# Swapping side chains on a minibinder for a MOSC domain-containing protein

A tryptophan sits in a loop just ahead of a strand on this target, a MOSC domain-containing protein, in a site that mixes greasy patches with arginines and lysines. The design partner is a 72-residue minibinder. Every structure and binding effect here is computed, not measured.

Target: MFLSALYRYPVKSARAQCLQASAVGNLGLDGDRRWLVVEQENGRFLTQRAWPRLGQVGASYGEQGQLLLQTPGQTPLEVPVPPADEALRGITIWRDTLRVPDAGDAAAAWLSELLGKAVRLVYCPEQRARYLPSGYGLNSDRAAFPDGFPLLLIGQASLDELSRRVGRPMDMLRFRPNLVVEGAEAFAEDCWKRIRIGDMTFRVLKPSPGP

Starting binder: MSLDDELEYEPDPEPYPPSVEEQLAFFQRLLERFPDFVEDEVEDIVEEHPEEFGGGVLPSLFVRVSFIERSR

Here is the predicted structure of the unmutated complex.
């Protein structure tokens, strides 16, 4: 069994990066979903389903760690990482409310022009990350802007078998995984408790059996 | 971490995944409701539409993991 694909999504709801390698930390892949687009008026995040143009935003990182935004029809933008405790903005992502640094007026204008809506870009420094849902991990486990969990792993054979049984092709990127594994049988990952990929060890996050 | 890194695992002594039938039903509802859904987080869909995808039954192929340590 081996890691066959590695995807990062610097901005939640924006386009994937296909990577050859990544550093890994407490918030998952380095730079994954550290940025979020919110409505300026109410701090609620934008989904790709409601705002499909977000899915056309290319997002990557420059050599100094700055966010790089690009899309057809707009001049590319470099966004510096904001200071962790400056320009804090209240935002809401489903059931969670956070105070996180605003990325500044240039990013807001760039995204607002694309979307035709007044929006802001925010950044999640590690110290402001959310806690995981109750019952899944250690009380210290945290996530930035991924929905509830730091890393998603999908077995290629499992998706292929489900696609075959449903009778429709389902592309891997529709599910926004970070890690894709090949060489396992379909549904083999149902029996995993801990995994090692290279020299790195991961806990599989499962709901506890109820009392 | 790099492409082609080998994966090893410790087995769960008492796994309790959803059945394949439950997983198929979830994917069929997903495709019926969103036939052209773009790359979106499945849990965002569940959170937005709890009555359609509710009860918290996620396909077990969606393995959530958290980093513990690097061996050396």
């Amino acid at each position: 069994m081996f890691l066959s694909a590695l995807y990062r999504y610097p901005v939640k709801s924006a386009r994937a990066q296909c990577l050859q390698a990544s550093a890994v930390g407490n918030l998952g892949l380095d730079g994954d979903r550290r940025w979020l687009v919110v409505e300026q008026e109410n701090g609620r995040f934008l989904t790709q389903r409601a705002w499909p143009r977000l899915g056309q935003v290319g997002a990557s990182y420059g050599e100094q760690g700055q966010l790089l935004l690009q899309t057809p029809g707009q001049t590319p933008l470099e966004v510096p990482v904001p200071p962790a405790d400056e320009a804090l903005r209240g935002i809401t992502i489903w059931r969670d409310t956070l105070r996180v640094p605003d990325a500044g007026d240039a990013a807001a204008a760039w995204l607002s022009e694309l979307l035709g809506k007044a929006v802001r870009l925010v950044y999640c420094p590690e110290q402001r990350a959310r806690y995981l849902p109750s019952g899944y991990g250690l009380n210290s486990d945290r996530a930035a802007f991924p929905d509830g969990f730091p890393l998603l792993l999908i077995g290629q054979a499992s998706l292929d078998e489900l696609s075959r049984r449903v009778g429709r092709p389902m592309d891997m990127l529709r599910f926004r995984p970070n890690l894709v594994v090949e060489g396992a049988e379909a549904f083999a990952e149902d029996c995993w408790k801990r995994i090692r990929i290279g020299d790195m060890t991961f806990r599989v996050l499962k709901p506890s059996p109820g009392p | 971490m790099s492409l082609d890194d080998e994966l090893e695992y410790e087995p769960d002594p008492e796994p309790y995944p959803p059945s394949v039938e439950e997983q198929l039903a979830f994917f069929q509802r997903l495709l019926e409701r969103f036939p052209d859904f773009v790359e979106d987080e499945v849990e965002d869909i569940v959170e937005e539409h709890p009555e359609e995808f509710g009860g918290g039954v996620l396909p077990s192929l969606f393995v959530r993991v958290s980093f513990i340590e690097r061996s050396r």

Each step is made on the running best, initially the starting binder, and compared with it. I refer to binder residues by position, so names like W192 always belong to the target.

## Step 1: P to M at position 15, E to Y at 39, E to P at 41, E to D at 69

Predicted binding is weaker. Position 15 moves from C191 to K206, and 39 from R176 to Q48. Proline at 41 gives up a salt bridge to K12 and may also strain its helix, though no swap is tested alone.

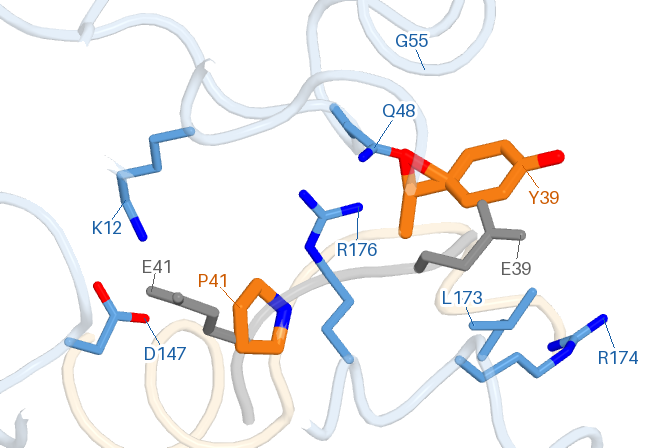
E to Y at 39 and E to P at 41 near K12, Q48 and R176, with old side chains gray, new ones orange and target residues blue. Throughout, dashed lines are the polar contacts of just the one model drawn; the description keeps to bonds found in a majority of the models.

## Step 2: E to M at position 8, Y to W at 9, F to N at 27, F to S at 67

This set ranks lower. Positions 8 and 9 keep their partners. Helix position 27, which lay against L162, M170 and F175, now only grazes the target, while strand position 67 keeps F202 but loses V24, G25 and M200. Lost hydrophobic burial is the likely cost.

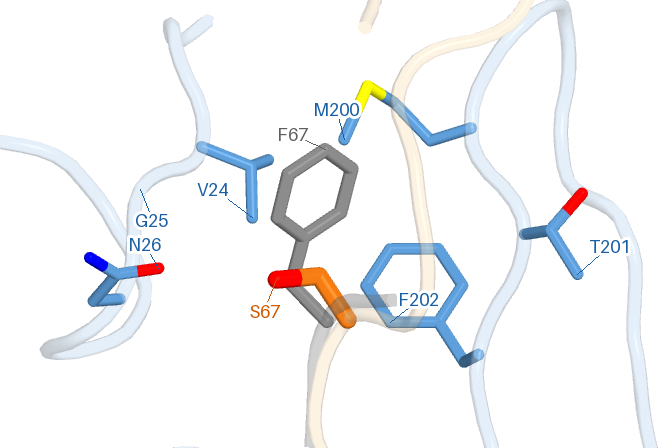
F to S at 67, beside V24, M200 and F202.

## Step 3: L to D at position 7, V to M at 20

The predicted loss is large. Leucine 7, on the first strand, nestles among M1, V181, W192 and I197. Aspartate keeps the backbone hydrogen bond but loses V181 and W192, and a charge probably suits this greasy pocket poorly. Position 20 also loses R165.

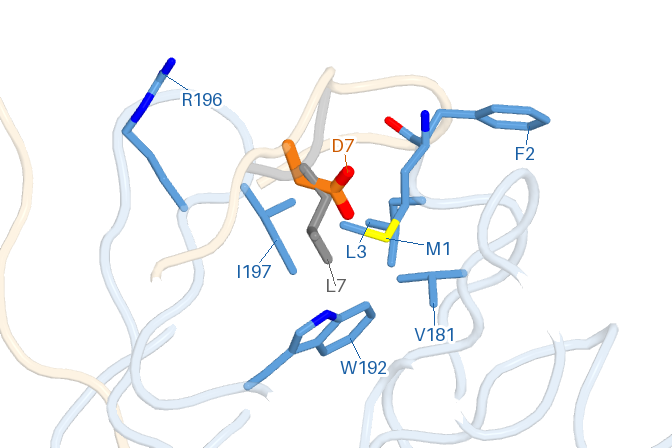
L to D at 7, among M1, V181, W192 and I197.

## Step 4: L to N at position 7, Q to R at 23, L to Q at 24, F to E at 37

By the model, this design is far less likely to bind. Its placement is too uncertain to read new contacts. Nonpolar side chains turn polar at 7, at 24 (formerly against L162 and R165) and at 37 (R174 and F175), which may explain it.

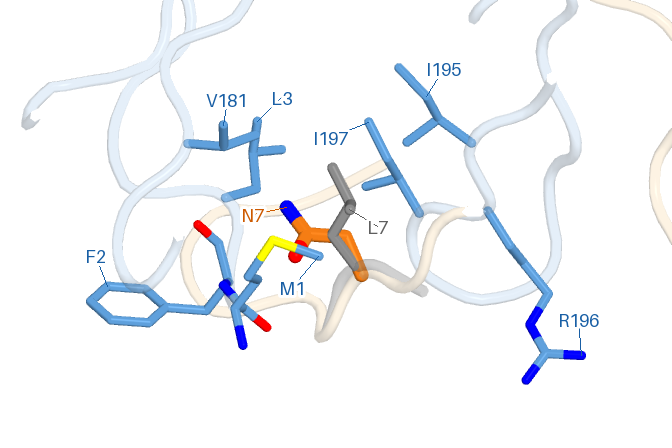
L to N at 7, near M1, V181 and I197.

## Step 5: F to Y at position 34, P to V at 35, E to Q at 43, V to F at 63

The combination is predicted to be harmful. Positions 34 and 35 hold their contacts, and 43 sheds an unfavorable approach to D147. On the second strand, 63 loses its backbone bond to L153 and meets F149 instead, suggesting the ring is too bulky for the valine's place.

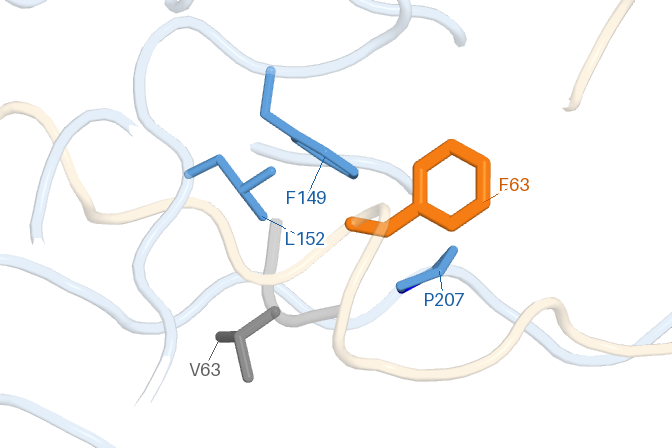
V to F at 63 near F149 and L152, with the old binder overlaid on the new pose.

## Step 6: L to I at position 7, H to M at 49

The pair ranks lower. Neither residue at 49 makes lasting contact. Isoleucine 7 picks up F2 and L3 but loses W192, so shape may matter here as well as greasiness.

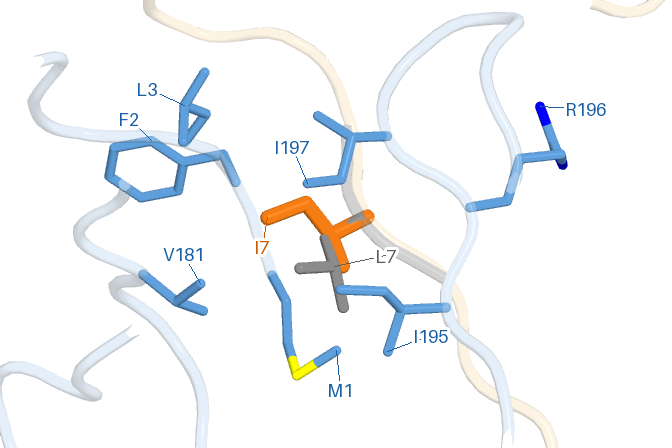
L to I at 7, beside M1, F2, L3 and V181.

## Step 7: Y to L at position 9, D to L at 12

The result is a predicted loss. Position 9 still touches M1 and W192, but loop position 12 trades its K206 salt bridge for nonpolar contact. Leucine 7 also slips off W192. Either change could contribute.

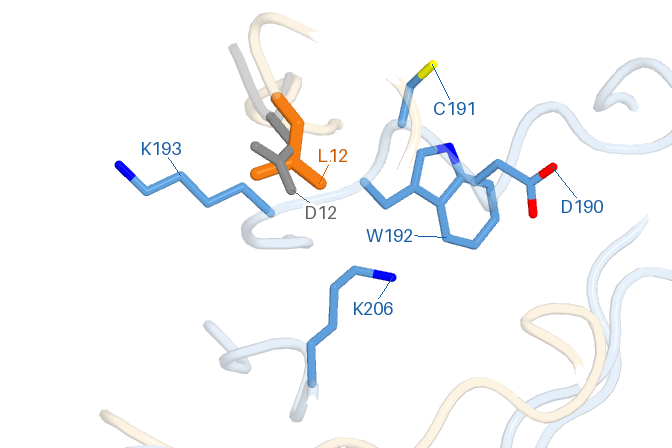
D to L at 12, near C191, K193 and K206.

## Step 8: Y to V at position 9, E to A at 10, D to G at 40, R to Y at 64

Predicted binding weakens. Position 64 keeps its partners and 40 remains marginal. Alanine 10 retains its backbone bonds but loses the K193 salt bridge, and with a smaller residue at 9, leucine 7 again leaves W192. The blame cannot be divided.

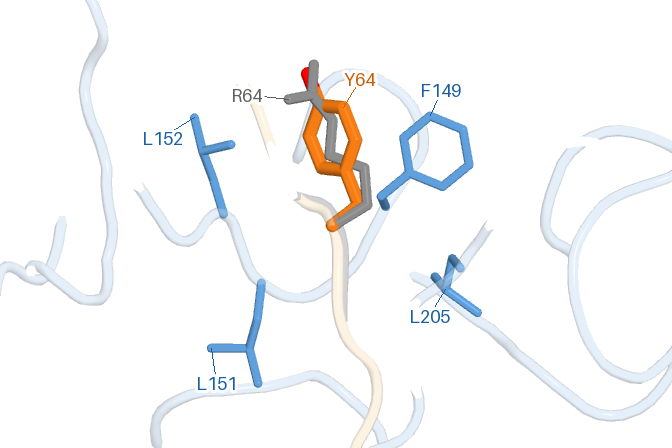
R to Y at 64, beside F149, L152 and L205.

## Step 9: D to E at position 40, F to E at 62, S to E at 66, E to S at 69

Predicted binding is stronger, and this becomes the running best. Aspartate at helix position 40 hardly reached the target, whereas the longer glutamate forms salt bridges with K12, R33 and R176. Glutamate 66 pairs with R203. These attractions plausibly outweigh the nearby like charges, D147 and D141. Position 62 keeps its neighbors and adds P177, while 69 keeps its backbone bond. The credit belongs to the group.

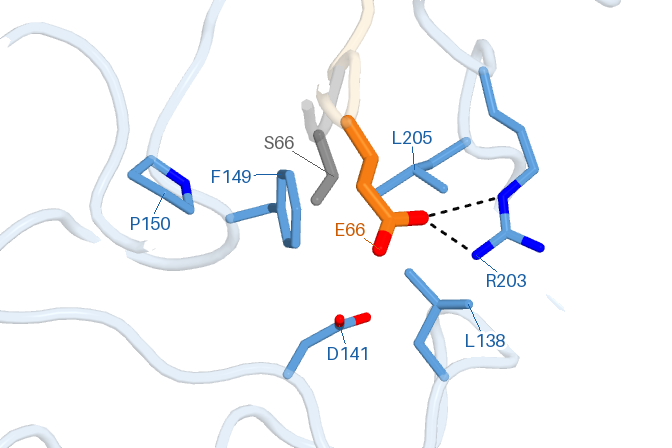
S to E at 66, near R203, L205 and D141.

## Step 10: L to I at position 3, I to L at 68

These swaps are predicted to be harmless, but bring no gain and are not kept. Position 3 still meets A5, L6 and Q20, adding S4, and 68 still lies along T201, F202 and R203. Both spots seem to accept either isomer.

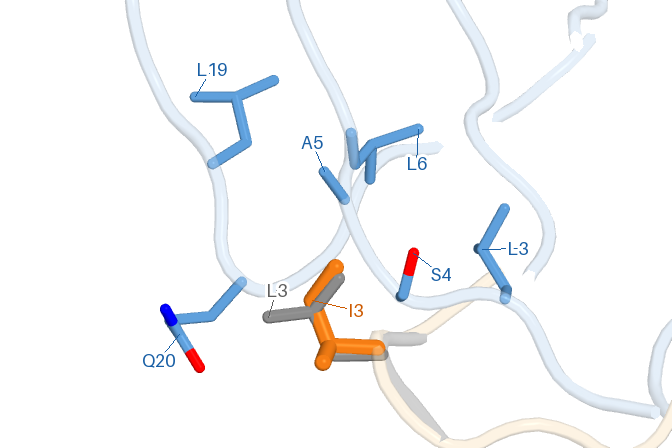
L to I at 3, beside A5, L6 and Q20.

## Step 11: D to E at position 12, F to N at 37, E to K at 47, E to L at 66

This variant ranks far lower. Salt bridges vanish from 12 to K206, 47 to R95 and 66 to R203, and 40 loses K12. Position 37 loses F175 and its hydrogen bond to R174. Leucine 66 finds L132 and P150, which apparently cannot compensate.

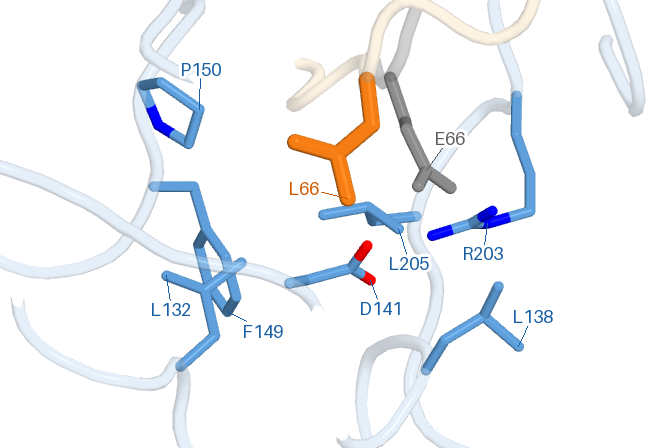
E to L at 66, near L132, P150, R203 and L205.

## Step 12: Q to K at position 23, R to P at 64

This is a predicted gain, and the new running best. Lysine at helix position 23 turns a hydrogen bond with D190 into a salt bridge. Proline 64 loses Y136 and L152 but keeps F149 and the backbone bond to L205, and may stiffen the strand. Binder positions 14 and 16 gain hydrogen bonds to K206 and L205. Either swap could be responsible.

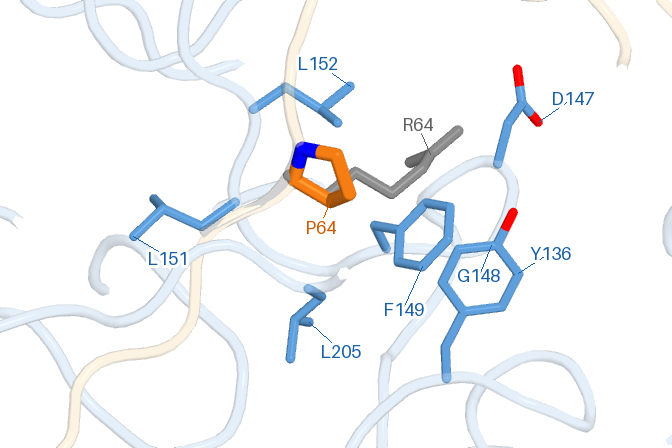
R to P at 64, near Y136, F149, L152 and L205.

## Step 13: P to Q at position 11, I to M at 68

The ranking is about level, so the running best stands. Position 11 only brushes C191 and K193 either way, and methionine 68 reproduces the isoleucine's contacts.

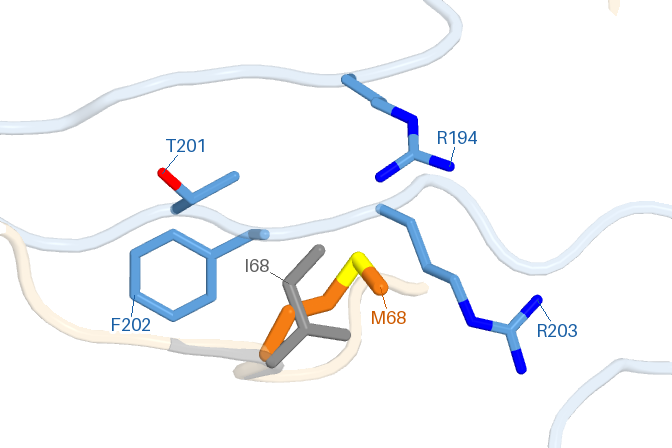
I to M at 68, along T201, F202 and R203.

## Step 14: E to G at position 39, E to F at 47

Predicted binding is essentially unchanged, and neither swap is kept. Glycine 39 loses F175 but preserves the backbone bond to R174. Position 47 loses its R95 salt bridge, which therefore looks dispensable.

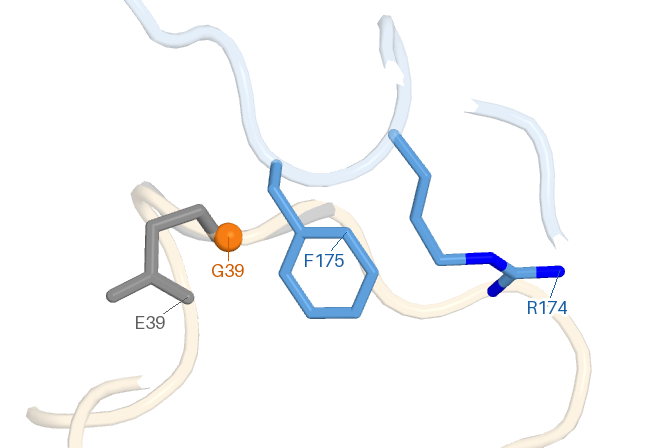
E to G at 39, beside R174 and F175.

## Step 15: L to Q at position 7, E to Y at 21

The model finds this design much less likely to bind. Glutamine 7 has no lasting contact, and binder position 1 loses S22, V24 and L179, suggesting that the N-terminal segment comes loose. Position 21 also forfeits a salt bridge to R165.

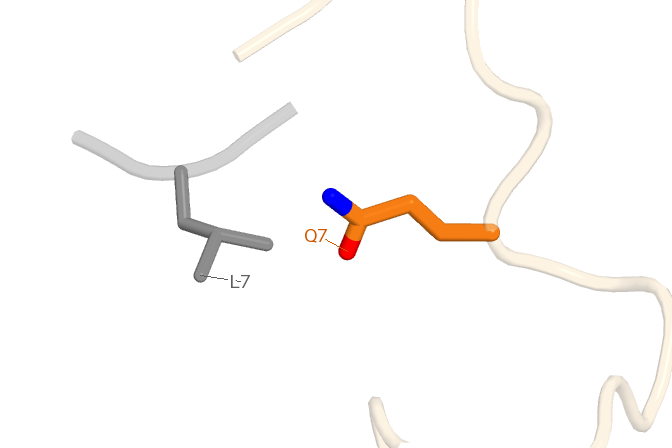
L to Q at 7, with the old binder overlaid on the new pose and no target residue near enough to draw.

## Step 16: P to H at position 15, E to D at 39

These swaps are predicted to be harmful. Aspartate 39 keeps the same contacts. Position 15 shifts from C191 to K206, as in step 1, while 14 and 16 lose hydrogen bonds to K206 and D190. Proline may be holding this loop in shape.

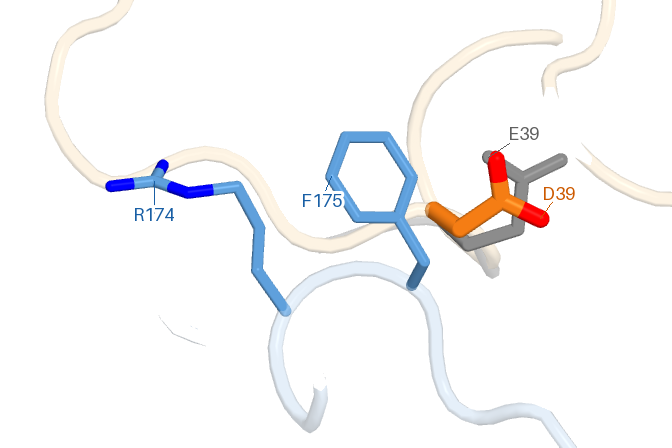
E to D at 39, beside R174 and F175.

## What the predictions favor

The overall best comes from step 12. It carries K at 23, E at 40, 62 and 66, P at 64 and S at 69, and ranks far above the start, with a confidently modelled interface.

Final binder: MSLDDELEYEPDPEPYPPSVEEKLAFFQRLLERFPDFVEEEVEDIVEEHPEEFGGGVLPSLEVPVEFISRSR

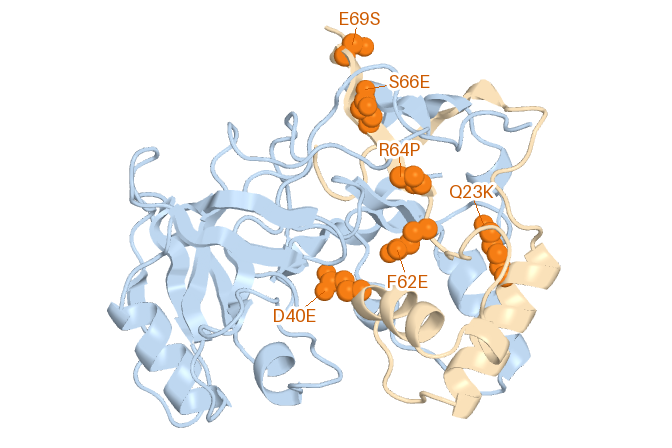
The final complex, with the target pale blue, the binder pale orange and the changed side chains as orange spheres.

The predictions favor two binder strands hydrogen-bonded to the target's backbone and anchored by nonpolar side chains: leucine at 7 against V181, W192 and I197, valine at 63 by L153, and phenylalanine at 67 by M200 and F202. Leucine 24 and phenylalanines 27 and 37 cover the patch around L162 and F175.

Around these anchors, the model prefers complementary charges: aspartate at 12 for K206, lysine at 23 for D190, glutamate at 40 for K12, R33 and R176, and glutamate at 66 for R203. Proline is favored at 15 and fits at 64, while 3, 11, 47 and 68 look tolerant.

Because the swaps came in groups, these preferences are inferences. The clearest pattern is at position 7, where every replacement ranks lower and the polar ones far lower. Also avoid bulk at 63 and small polar residues in place of the phenylalanines at 27, 37 and 67.